Client: A tryptophan sits in an acidic loop of my target, a SMI1/KNR4 family protein from Bacillales. What does a binder need there?

The target sequence is MIFEKISFYPGKITYEDFDIDINKPLDFEDDGLKEDMFKVQYPDNFILDIGWYSGVNKFNIYIIKDFDWDNPIKKTECDLVDLYSKTETYAVYIRDLLSN

The starting minibinder is QTPQEAQIAAIQRPENRDKYLGDARKILADVKAGKVQLSAPQIGSLKVLEEKLRKGEIPSERNAASLMLVLLKLAQ

The two are predicted to dock like this:
Amino acid sequence: MIFEKISFYPGKITYEDFDIDINKPLDFEDDGLKEDMFKVQYPDNFILDIGWYSGVNKFNIYIIKDFDWDNPIKKTECDLVDLYSKTETYAVYIRDLLSN
Amino acid sequence: QTPQEAQIAAIQRPENRDKYLGDARKILADVKAGKVQLSAPQIGSLKVLEEKLRKGEIPSERNAASLMLVLLKLAQ
Repeated sequence: MIFEKISFYPGKITYEDFDIDINKPLDFEDDGLKEDMFKVQYPDNFILDIGWYSGVNKFNIYIIKDFDWDNPIKKTECDLVDLYSKTETYAVYIRDLLSN
Repeated sequence: QTPQEAQIAAIQRPENRDKYLGDARKILADVKAGKVQLSAPQIGSLKVLEEKLRKGEIPSERNAASLMLVLLKLAQ
């Protein structure tokens, strides 16, 4: 599990499909690089969503509410090397948001 | 499962491909004709969904959700 050391509390991982080898350089033609790669479902219809976007050849990390990816609460793009740290930052952000 | 989640799942099912391809194409045509107003992100998401469905591919949850939200808006 790629994010083993990250707590997603109070969310629950509902989708995880990292079918890529993270220890090798990315092959941008790899079928495992897709928009639906990782999802955490939170209370009040918040979602933390991670996927690959071939239009920019980057991972995108989203925090969205009420299924509205077109107006995200928070969004960033990153390469694989930054994915873990940015995901951890986003998990802390949404946990703190829901705690207040 | 909420009705929104059910609709998103329905849009992602291959057996419903022709129905939702038609819906997406009609919406995009109505936008081009000035009959429907959508934001640039909504239009972009619908174009990606149309391409996926046309190619026989499964649209992402994000793009399925975008169609679901547009269909909900137009039904009001």

Consultant: Every structure and outcome here is a computed prediction, with no laboratory measurement behind it. That tryptophan is W69, and binder helix 4 meets it with E61, R62 and A65. Binder Q4, E5, I8 and M68 gather around target F67, while binder S45 and S66 hydrogen-bond to target D70.

Client: What happens with S45E in helix 3 and S60D in a loop?

Consultant: Predicted affinity is far lower. The serines' hydrogen bonds to target D70 and E35 give way to an uncertain binding arrangement. Placing acids opposite acids plausibly causes repulsion, though either mutation could be responsible.

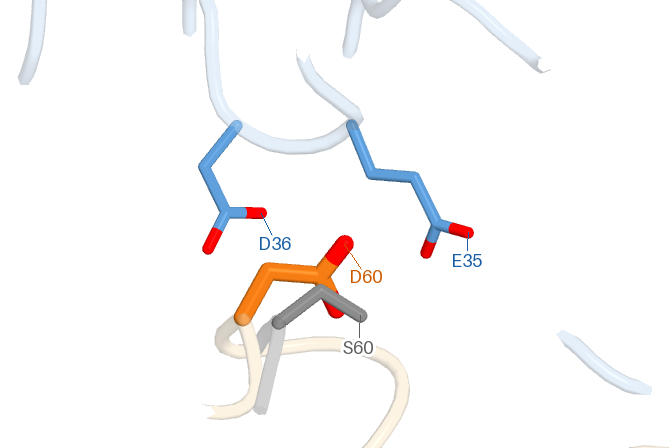
S60D is overlaid on the earlier pose, with the old side chain gray, the new one orange, and target E35 and D36 blue. Here and below, any dashes link polar atoms that lie close in one sampled model; a bond that most other predictions lack is treated as absent in the text.

Client: And A65D, in helix 4?

Consultant: The predicted effect is strongly negative. Alanine rests against target W69, whereas the variant cannot be placed reliably. Burying a charge against that ring is probably costly.

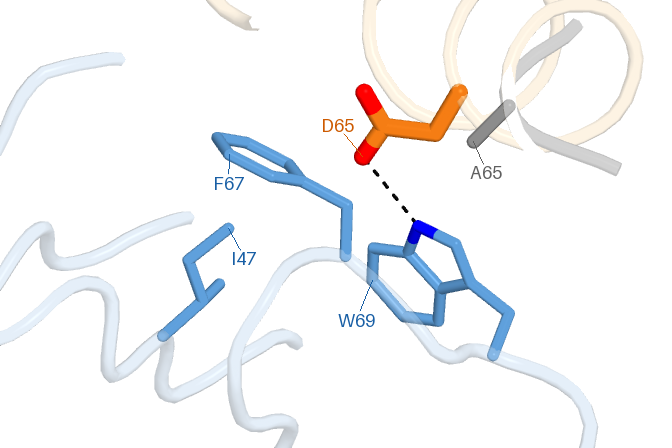
A65D is shown with target I47, F67 and W69.

Client: How about E5R in helix 1 with L69F in helix 4?

Consultant: That ranks lower. R5 keeps the contact with target F67 and adds a hydrogen bond to Q41, while position 69 switches from target D68 to F67. Binder E61 loses its salt bridge to target K39, which may outweigh the gain.

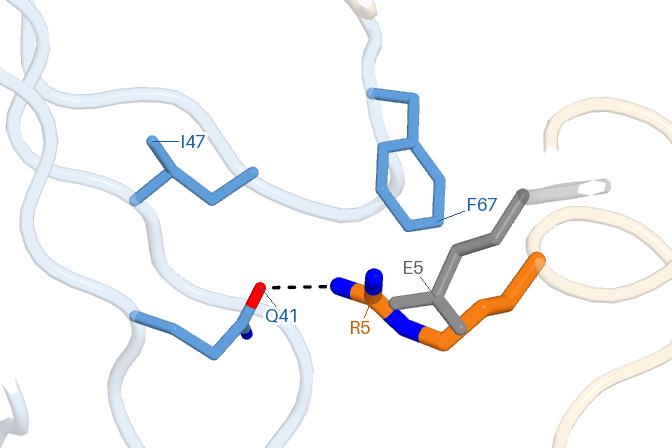
E5R appears with target Q41, I47 and F67.

Client: What does R62M do in helix 4?

Consultant: It lowers predicted affinity. Methionine still lies against target Y53 and W69 but loses arginine's hydrogen bond to target Y62, suggesting that the polar tip matters.

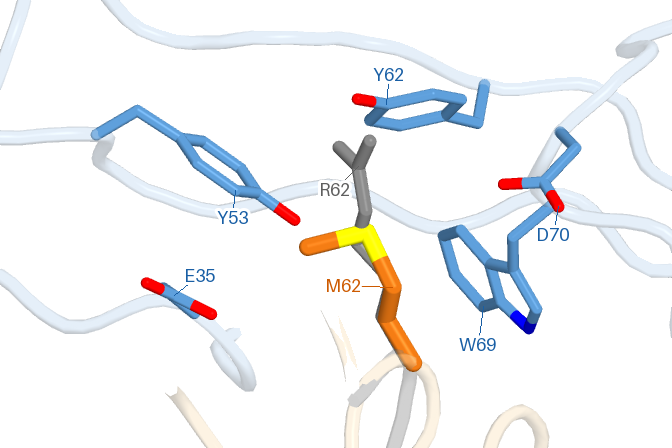
R62M is shown among target Y53, Y62 and W69.

Client: And R62L with S66N, a turn along?

Consultant: This step ranks far lower, and no dependable pose emerges. Leucine cannot hydrogen-bond to target Y62, and asparagine may fit target D70 less well than serine.

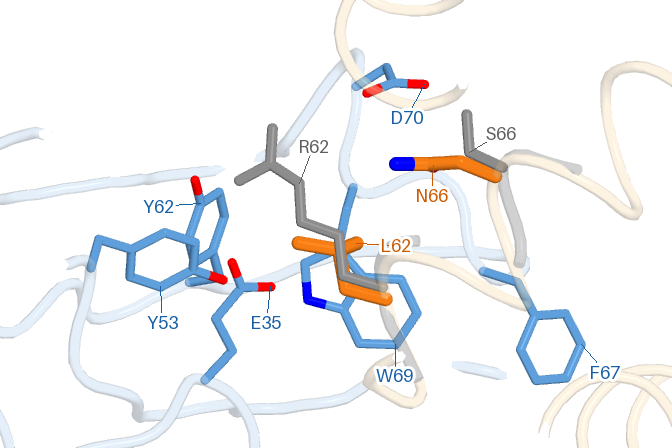
R62L and S66N are overlaid on the earlier pose near target Y62, W69 and D70.

Client: What about Q4V in helix 1 with R62I?

Consultant: Predicted affinity is much lower, with the binder's placement unresolved. Both newcomers branch close to the backbone, which helices tend to disfavor, and may disturb the original packing on target F67 and W69.

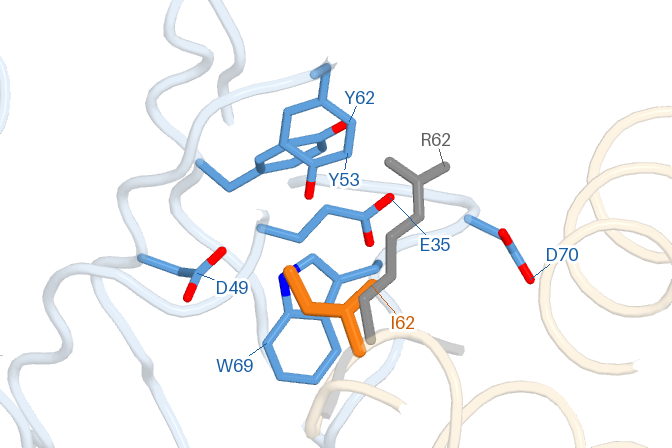
R62I is overlaid on the earlier pose beside target Y53, Y62 and W69.

Client: And L69F alone?

Consultant: It has a large negative predicted effect. Leucine sits against target D68, but with the bulkier ring the complex is uncertain. Since the earlier pairing suffers less, E5R may partly compensate.

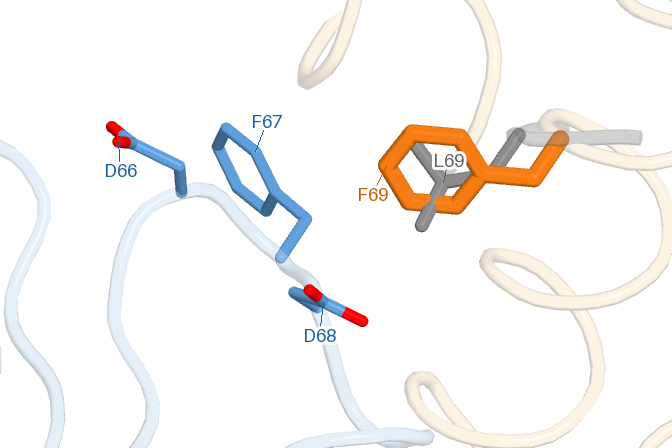
L69F is drawn with target D66, F67 and D68.

Client: How do Q4R and A65F fare?

Consultant: They rank far lower. The original residues touch target F67 and W69 respectively, and the variant has no trustworthy pose. Phenylalanine may overfill alanine's space, though its role is not isolated.

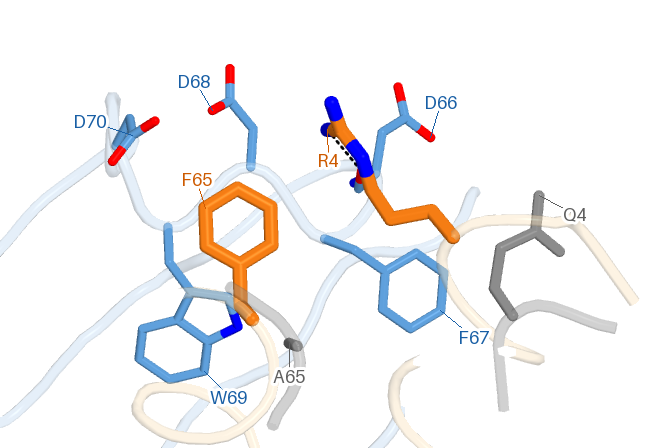
A65F and Q4R appear with target residues D66 through D70.

Client: What about A40P in helix 3 and I58K in a loop?

Consultant: The predicted effect is positive, so this pair replaces the start as the incumbent. Neither position touches the target consistently, before or after, so contacts do not explain the gain.

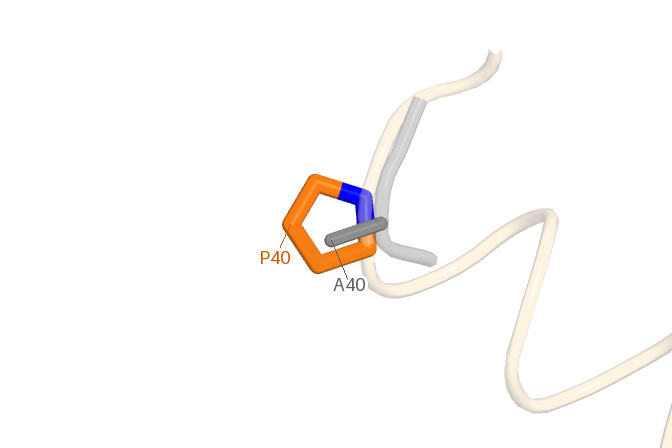
A40P is shown with no target residue close enough to draw.

Client: On that background, what of R62K with L69F?

Consultant: Predicted affinity is far lower. Lysine preserves the packing on target Y53 and W69, but F69 only grazes D66 and D68, and binder P41, Q42 and S45 all lose target D70. L69F's earlier showing makes it a suspect.

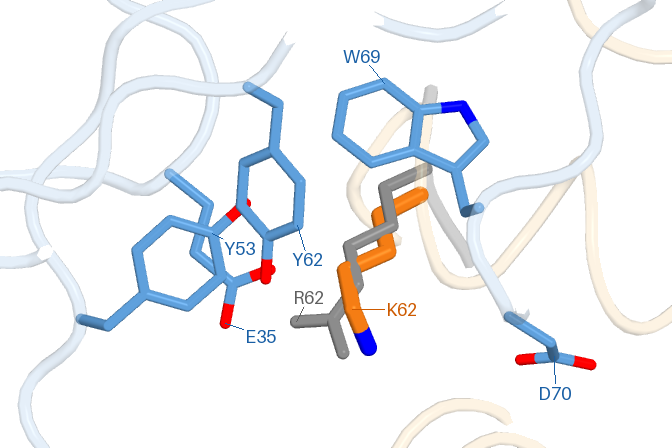
R62K is drawn with target Y53, W69 and D70.

Client: And N63Y with V70I, both in helix 4?

Consultant: This step ranks higher, and both mutations join the incumbent. Where asparagine hardly reaches target E35, tyrosine lies against it and forms a hydrogen bond. That is a plausible source of the gain, although I70, without lasting target contact, could help indirectly.

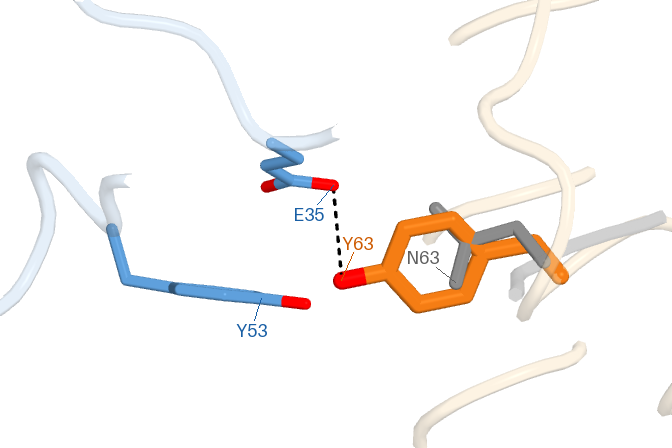
N63Y appears beside target E35 and Y53.

Client: What does Q7K do in helix 1?

Consultant: Predicted affinity is essentially unchanged, and the incumbent stays. Neither side chain steadily engages the target.

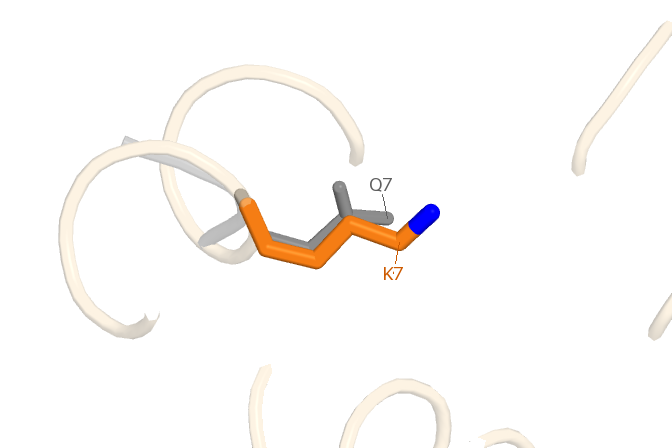
Q7K is shown with no target residue within drawing range.

Client: How about R62D with L69A?

Consultant: The predicted effect is strongly negative. The binder adopts a different pose, with position 62 leaving the aromatic residues for target T14, K39, Q41 and I47. A69 merely brushes F67 and W69 instead of packing against D68. Charge reversal near the acidic loop may drive the move.

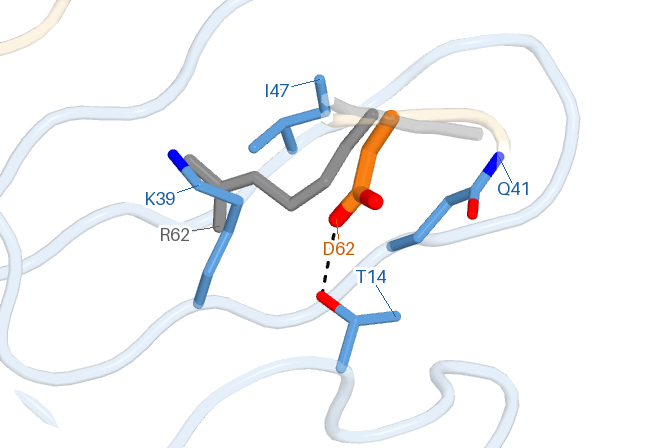
R62D is shown with target T14, K39, Q41 and I47, the old binder overlaid on the new pose.

Client: And R25Q in helix 2 with S60A?

Consultant: They rank about level with the incumbent and are not kept. Position 25 has no stable target contact either way. Alanine trades serine's hydrogen bond to target E35 for packing, so that bond appears dispensable.

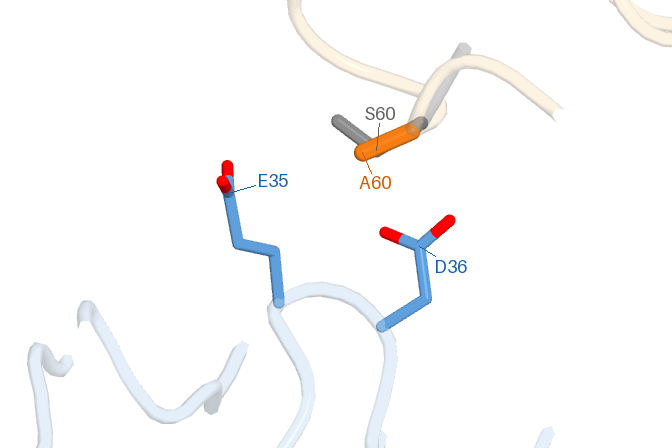
S60A is drawn beside target E35 and D36.

Client: What happens with R62K and A65M together?

Consultant: Predicted affinity is much lower. Lysine retains target Y62 and W69 but loses Y53. Methionine reaches F67 as well as W69, while binder E5 and E61 lose their packing on those rings. Crowding is possible, but the two effects cannot be separated.

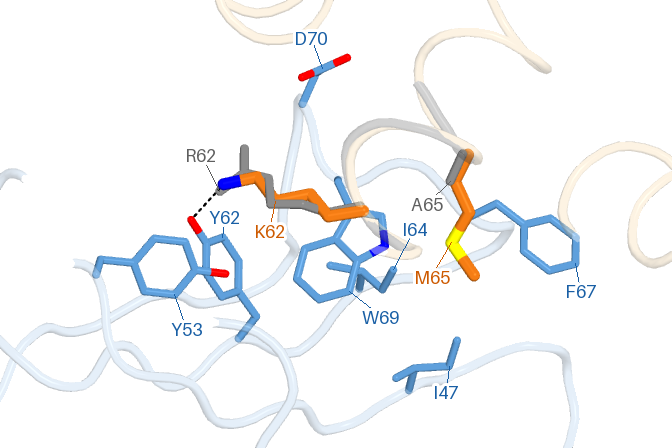
R62K and A65M appear among target Y53, Y62, F67 and W69.

Client: And Y63W?

Consultant: Predicted affinity is higher, and W63 enters the incumbent. It keeps a hydrogen bond to target E35, though not tyrosine's packing, and binder K52 gains a salt bridge to that glutamate. The benefit may come through this added pairing.

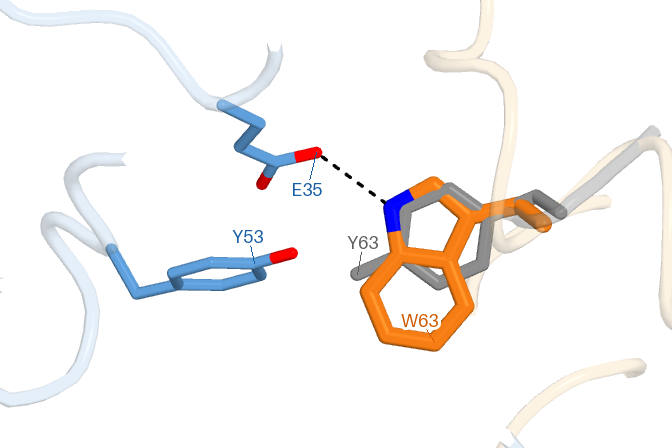
Y63W is shown with target E35 and Y53.

Client: What about Q42M in helix 3?

Consultant: It ranks far lower. Glutamine rests against target D70, which methionine scarcely reaches. A polar amide probably suits that carboxylate better than a greasy side chain does.

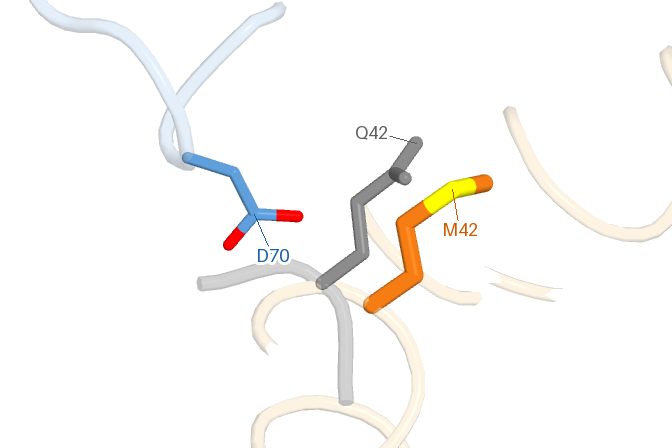
Q42M appears beside target D70.

Client: And K52R in helix 3 with R62Q?

Consultant: The predicted effect is negative. R52 preserves the salt bridge to target E35. Q62 touches W69 and hydrogen-bonds to Y53, but lacks the incumbent arginine's bond to Y62 and salt bridge to D70, losses that are the likelier cause.

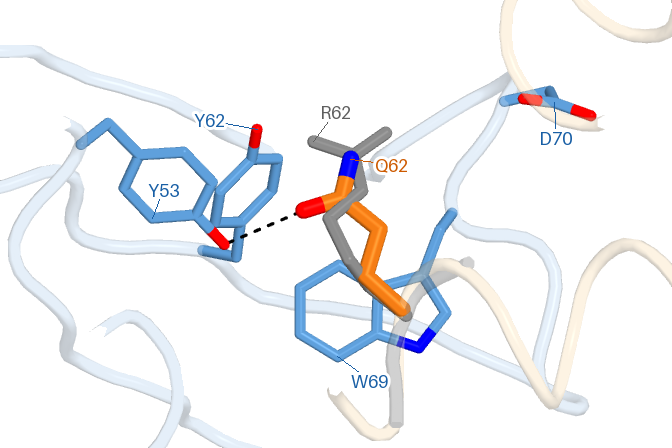
R62Q is drawn with target Y53, Y62, W69 and D70.

Client: Which design comes out best overall?

Consultant: The one carrying A40P, I58K, N63W and V70I. It ranks far higher than the start, with a confidently predicted interface.

Its sequence is QTPQEAQIAAIQRPENRDKYLGDARKILADVKAGKVQLSPPQIGSLKVLEEKLRKGEKPSERWAASLMLILLKLAQ

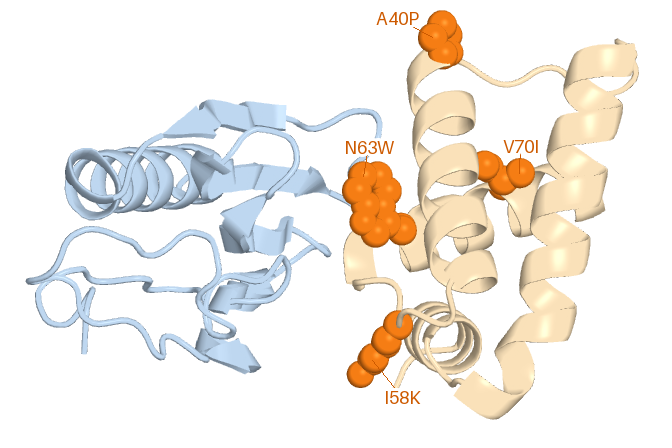
The whole final complex shows the target pale blue, the binder pale orange, and side chains changed from the start as orange spheres.

Client: So what does this target want from a binder?

Consultant: The predictions favor snug packing on its aromatic residues, with hydrogen-bond donors or positive charges facing its acids. Binder R62 does both, spanning target Y53, Y62, W69 and D70. Every variant replacing it ranks lower, though only R62M does so alone.

Target D70 is also met by polar Q42, S45 and S66, and target E35 by K52 and an aromatic donor at position 63, preferably tryptophan. The favored binder keeps a small A65 against W69, L69 against D68, and Q4, E5, I8 and M68 around F67. The predictions argue against aspartate at binder position 65, phenylalanine at 69 and methionine at 42. More tentatively, since the evidence comes from paired mutations, they disfavor bulk at 65 and new acids facing E35 or D70.